A phenylalanine on one strand of the target, an 8-oxo-dGTP diphosphatase from Clostridia, lay at the heart of the site, where the starting nanobody met it with all three CDRs. Structures and outcomes alike were computed, so every statement about binding here is a prediction rather than a measurement.

Target sequence: MKKEVFVSAGLIFENGKVFATRRGACKYPYVAHKYEFPGGKIERGESAQDCVKRELKEELDMDVKVGSLFAVERFEYPDFIINLSVYECERLSDFTLKEHEECAFFSPSELNESEFAPADKEILATIKRVFGE

Starting nanobody: QVQLQESGGGLVQAGGSLRLSCAASGSNTSISAAGWYRQAPGKEREFVAGILSNGNSRYADSVKGRFTISRDNDTVYLQMNSLKPEDTAVYYCAALVLRFGAGVYTDDYWGQGTQVTVSS

Predicted complex (target, then binder):
């Protein structure tokens, strides 16, 4: 049976644009060098909301106010199943890349689904639909 | 089953105002994000406005300053002021809906549309 992981991520939407980060090298080639919504694995005894707050601070030195659940997605990768929960987040500070190879704020028309991690594609399609081009 | 229902369309003179509403039916649901689209005869459906649960919103350039998207927990609104004949279209609500049950699920929905006709 495939390992299941539980991940919490942040949707930061500012001035009509969505924040995303690009992963560097990692052991899974299908997500290496892909854009994603920043976040990470939920730790034992941690809420999904606390997880996204912690991960954004660790990965980006970014303080956020965690808002409502935006979307959930269950996606099967070759080596594991990801259970992704995405929360709306309000950025409260400047930030610095600490782990990702790059980041950007994208307008909906700039979102290229082929450059995003597969698990994020449905969420991306929804953002483009709700916020147009 | 979740359904989106638009209301508030109708006939109005140029320069007038209308307020559209979009509500999701179904128990244990909430709208996480929503938007309005419109389609005039012979044209492609186009984006009008969108809103997140935190109130962050975006507008097409053609409606900025005239239209306002807003929401409460269960209903999304589009206030349309200074209407022009070019705004004549069927207006569709689109929403990302969270469904709460044994687990949590997210699905996209479209309404059936409401006609807005602006006479010159």
């Amino acid at each position: 049976m495939k390992k299941e992981v539980f991940v919490s991520a942040g949707l930061i939407f500012e001035n009509g644009k969505v924040f995303a980060t690009r992963r560097g090298a990692c052991k899974y080639p299908y997500v290496a060098h892909k854009y994603e919504f920043p976040g990470g694995k939920i730790e034992r005894g941690e809420s999904a909301q606390d997880c996204v707050k912690r991960e954004l601070k660790e990965e980006l030195d970014m303080d956020v106010k965690v808002g409502s659940l935006f979307a959930v997605e269950r996606f099967e990768y070759p080596d594991f199943i990801i259970n992704l929960s995405v929360y709306e987040c309000e950025r409260l500070s400047d930030f610095t890349l600490k782990e990702h190879e790059e980041c950007a704020f994208f307008s909906p028309s700039e979102l290229n689904e082929s450059e995003f991690a597969p698990a994020d594609k449905e969420i991306l399609a929804t953002i483009k639909r709700v916020f147009g081009e | 089953q979740v359904q989106l229902q638009e209301s508030g369309g109708g006939l109005v003179q140029a320069g007038g105002s209308l307020r559209l509403s979009c509500a999701a039916s179904g128990s244990n649901t909430s709208i996480s994000a929503a938007g309005w689209y419109r389609q005039a005869p012979g044209k492609e459906r186009e984006f009008v406005a969108g809103i997140l649960s935190n109130g962050n919103s975006r507008y097409a350039d053609s409606v900025k300053g005239r239209f306002t998207i807003s929401r409460d927990n269960d209903t999304v609104y589009l206030q349309m002021n200074s209407l022009k004949p070019e705004d004549t279209a069927v207006y569709y609500c689109a929403a990302l809906v969270l469904r709460f049950g044994a687990g949590v699920y997210t699905d996209d929905y479209w309404g059936q549309g409401t006609q807005v006709t602006v006479s010159s």

Numbering is sequential along each chain, and all mutations were in the nanobody. That phenylalanine, the target's F70, belonged to a stretch running from G67 to E73. Nearby, CDR2 reached the target's E88, while CDR3 and the framework met a helix bearing T126, R129 and F131.

## Positions 53 and 54

S53->H and N54->L, together in CDR2, were favored by the calculation. Both positions gave up side-chain hydrogen bonds to the target's E88 but kept their backbone bonds to it. The histidine hydrogen-bonded to the target's S68, and the leucine lay against E88 and C89. Neither mutation could be credited alone. This variant became the working design.

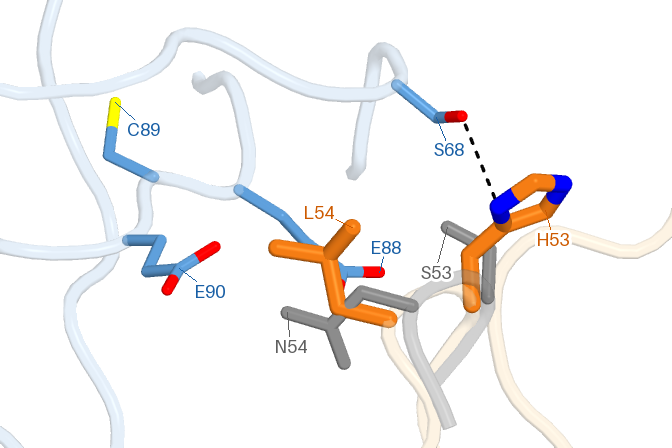
S53->H and N54->L near the target's S68, E88, C89 and E90, with old side chains gray, new ones orange and target residues blue. Each close-up shows one of several predicted models, with close polar atoms joined by dashes; the description keeps to bonds found in a majority of the models.

## Positions 54 and 57

With L54->Y and S57->P, computed binding went down. The tyrosine rested on the target's G67 and S68 and lost the backbone bond to E88. Position 57, which had only grazed the target's F131, made no lasting contact as proline. The bulky ring or the stiffer backbone may have unsettled CDR2, and both were dropped.

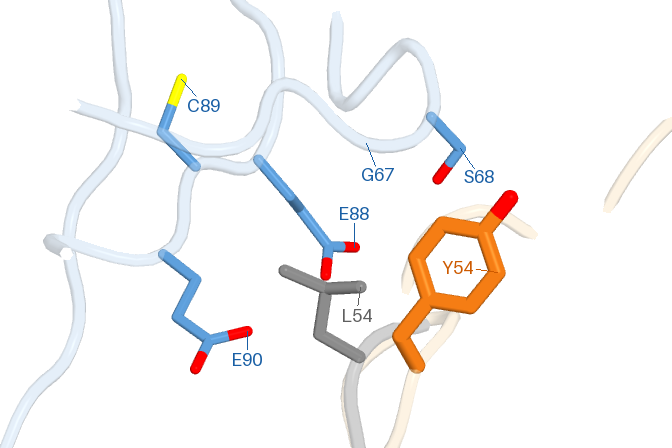
L54->Y with the target's G67, S68, E88, C89 and E90.

## Position 96

L96->K, in CDR3, raised computed binding. The leucine had leaned on the target's F70 and T126. The lysine lay along A71 and T126, hydrogen-bonded to T126 and formed a salt bridge with E73. With a hydroxyl and a carboxylate close by, this spot probably suited a polar side chain better. K96 joined the working design.

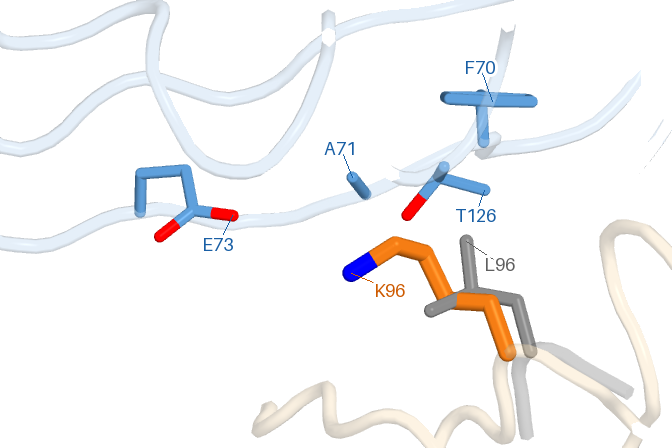
L96->K with the target's F70, A71, E73 and T126.

## Position 106

The calculation strongly disfavored T106->F, also in CDR3. The threonine had touched the target's A71 and V72 and hydrogen-bonded to the V72 backbone. The phenylalanine extended the contact to F70 but lost that bond, and the binder's K96 came away from A71. Extra nonpolar surface seemed a poor trade for a bond to the strand, and T106 stayed.

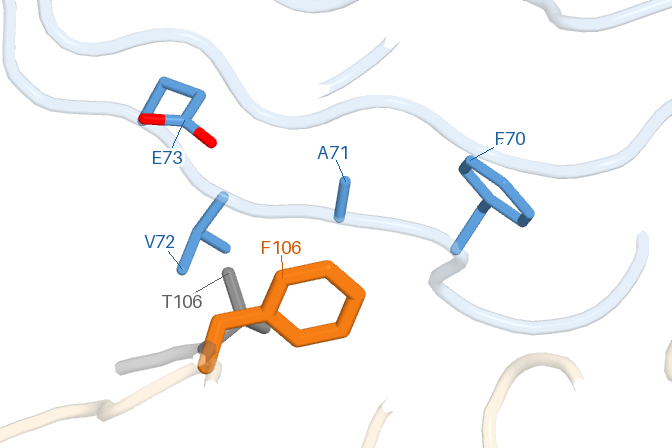
T106->F with the target's F70, A71, V72 and E73.

## Positions 50 and 105

G50->L in CDR2 and Y105->L in CDR3 sent computed binding sharply down. The glycine had only brushed the target's V130, and the tyrosine V72. The variant could not be placed reliably on the target, so its contacts offered no explanation. A leucine may not have fitted where there had been no side chain, but that was a guess. Neither mutation was kept.

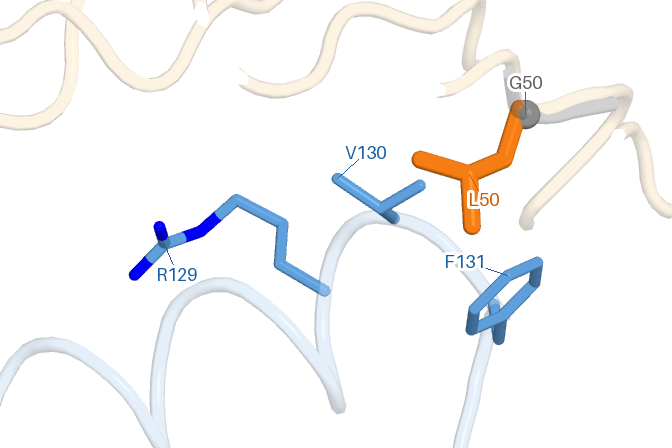
G50->L, laid onto the earlier design's pose, with the target's R129, V130 and F131.

## Position 32

S32->E, in CDR1, was disfavored by the calculation. The serine had sat against the target's F70 and hydrogen-bonded to its backbone. The glutamate instead bonded to S68 and touched L69. Longer, and normally unable to donate a hydrogen bond, it was probably a poor substitute for the small hydroxyl, which was retained.

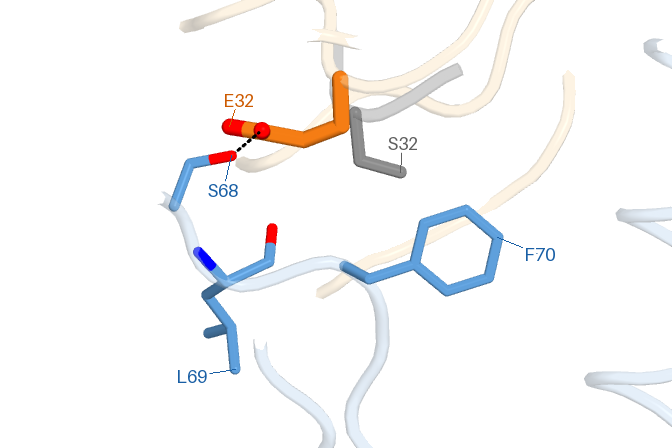
S32->E with the target's S68, L69 and F70.

## Position 96, tyrosine

Computed binding fell steeply with K96->Y. The ring touched the target's F70, A71 and T126, but the salt bridge to E73 and the hydrogen bond to T126 disappeared. The binder's D108 also lost its bond to T126, and its A33 left F70. That wider disturbance suggested crowding, and the lysine remained.

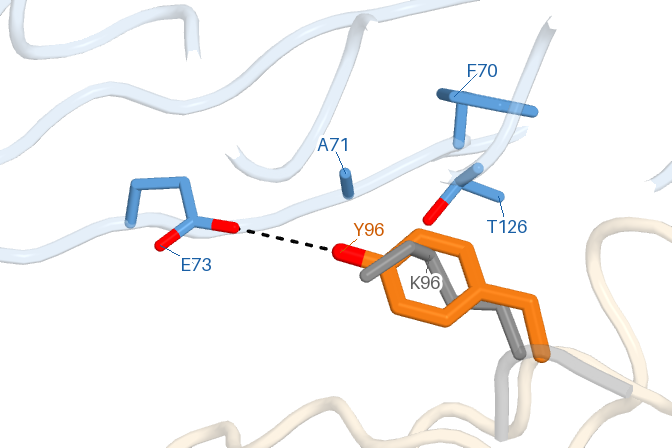
K96->Y with the target's F70, A71, E73 and T126.

## Positions 57 and 105

S57->G with Y105->Q left computed binding about level. Position 57 lost its faint touch on the target's F131, the glutamine skimmed V72 as the tyrosine had, and the binder's H53 lost its bond to S68. The variant was not adopted. Since Y105 appeared replaceable, suspicion for the earlier steep drop shifted toward G50->L, without proof.

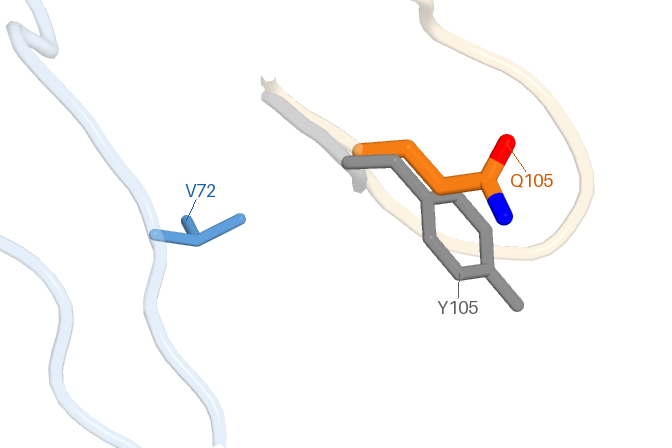
Y105->Q beside the target's V72.

## Position 58

R58->I, in CDR2, lowered computed binding. The arginine had lain against the target's F131 and E133, hydrogen-bonding to the F131 backbone and forming a salt bridge with E133. Isoleucine kept only the nonpolar contact with F131. The target's exposed, acidic tail seemed better served by a long polar side chain, so R58 stayed.

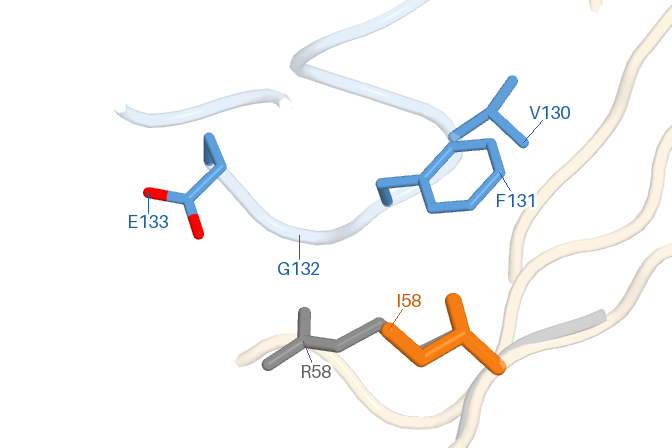
R58->I with the target's V130, F131, G132 and E133.

## Position 96, serine

K96->S made little difference to computed binding. The serine hardly reached the target's T126 and left E73 unpaired, while the binder's Y109 gained a backbone hydrogen bond to R129. The salt bridge was therefore dispensable. Lysine and serine both fared better than leucine or tyrosine, suggesting that avoiding hydrophobic bulk mattered more than charge. The working design kept K96.

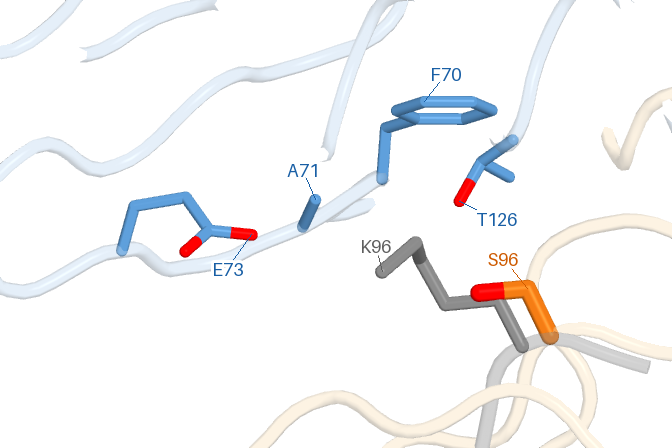
K96->S with the target's F70, A71, E73 and T126.

## Position 54

Under L54->N, a return to the starting residue, computed binding held roughly steady. The asparagine lost contact with the target's C89, regained a side-chain bond to E88 and preserved the backbone bond. This hinted that the first variant had owed more to H53, although position 96 had changed since. L54 remained.

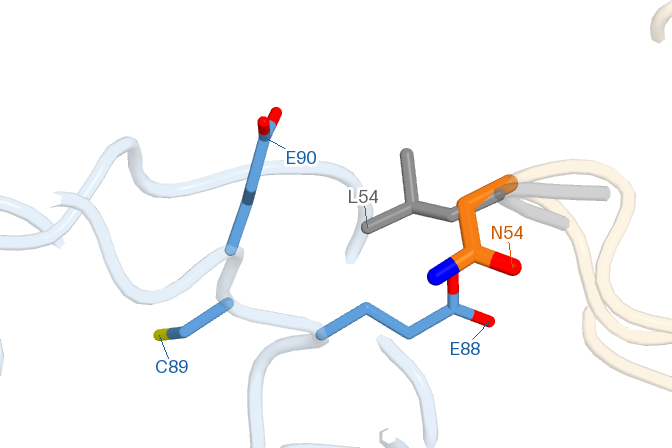
L54->N with the target's E88, C89 and E90.

## Positions 53 and 57

Computed binding went up with H53->G and S57->T. Glycine gave up the histidine's contacts with the target's S68 but kept the backbone bond to E88, and the binder's L54 now reached G67. The threonine, like the serine, only grazed F131. A more flexible turn may have settled closer, but the contacts did not clearly explain the gain or apportion it. Both mutations entered the working design.

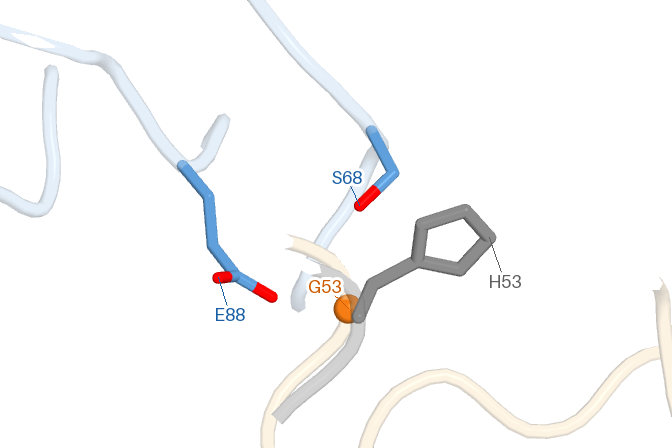
H53->G with the target's S68 and E88.

## Positions 54 and 98

The calculation disfavored L54->K combined with L98->F. In CDR3, the phenylalanine spread from the target's L69 across F70, A71 and V72. The lysine, despite its complementary charge, scarcely met E88, and the binder's positions 53 and 54 both lost their backbone bonds to that residue. Losing this anchor plausibly outweighed the added packing, though either mutation could have been responsible. Both were discarded.

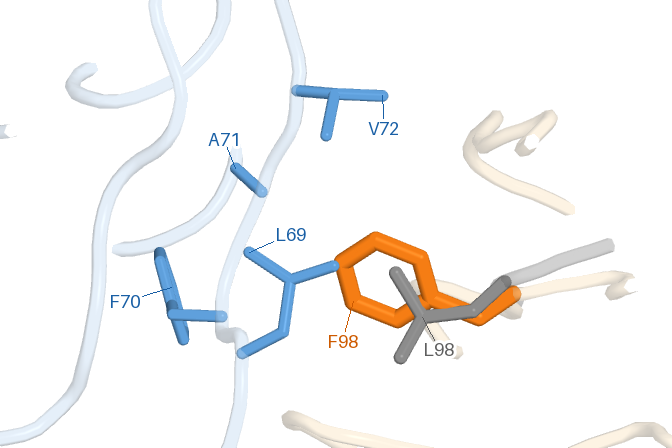
L98->F with the target's L69, F70, A71 and V72.

## Positions 52 and 58

L52->F and R58->E, both in CDR2, produced no clear shift in computed binding. The leucine had touched the target's F13 and F131, and the phenylalanine added F70, I127 and V130. The glutamate still lay on F131 but lost the arginine's hydrogen bond and its salt bridge to E133. Better filling of the hydrophobic patch may have offset those losses, but neither mutation was tried alone or carried forward.

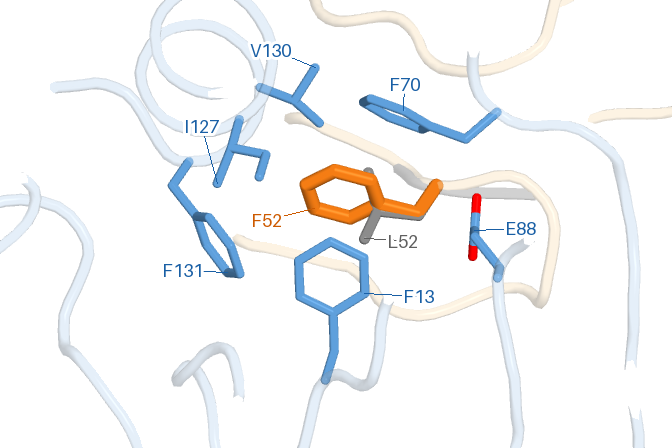
L52->F with the target's F13, F70, E88, I127, V130 and F131.

## Positions 51 and 98

After I51->V in CDR2 and L98->I in CDR3, computed binding was essentially unchanged. Position 51 stayed marginal to the target's V130 and F131, and position 98 still rested on L69, although the binder's V104 slipped off V72. These conservative swaps seemed tolerated but were not kept.

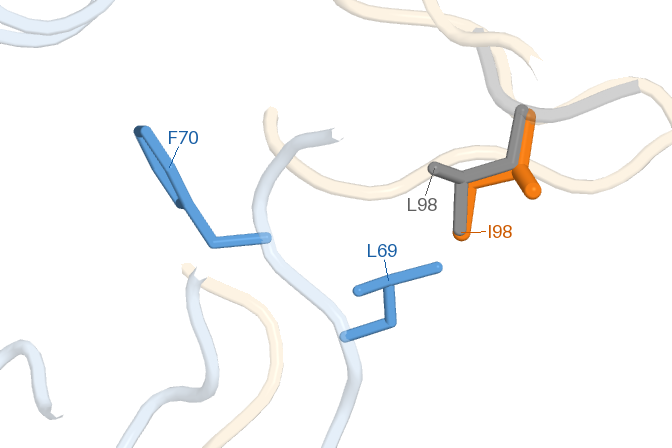
L98->I with the target's L69 and F70.

## The final design

The best design overall carried S53->G, N54->L, S57->T and L96->K. Its computed binding was far above that of the start, and its interface was predicted with confidence.

Final nanobody: QVQLQESGGGLVQAGGSLRLSCAASGSNTSISAAGWYRQAPGKEREFVAGILGLGNTRYADSVKGRFTISRDNDTVYLQMNSLKPEDTAVYYCAAKVLRFGAGVYTDDYWGQGTQVTVSS

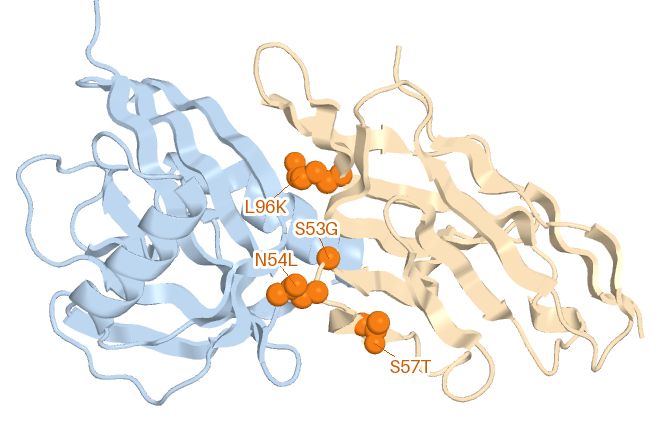
The final complex, with the target pale blue, the binder pale orange and side chains that differ from the start as orange spheres.

## What the target wanted

The predictions favored a binder that held the target through backbone hydrogen bonds. The binder's small hydroxyl residues S32 and T106 bonded to the backbones of F70 and V72, while its own backbone at 53 and 54 bonded to E88. Glycine suited 53, at least alongside T57, and leucine or asparagine served at 54.

Elsewhere, the calculation preferred lysine or serine at binder position 96, near the target's T126, and arginine over isoleucine at 58, facing F131 and E133. The binder's F47 and L52 covered the target's F131, and an aliphatic residue at 98 met L69. Its Y37, D108 and W110 surrounded the target's R129, though they were never varied.

The changes to avoid, by these predictions, were aromatic rings at 96 or 106 and glutamate at 32. Less certain, because they came with other mutations, were leucine at 50 and tyrosine or lysine at 54. Added packing did not pay in the variants where it cost a backbone hydrogen bond.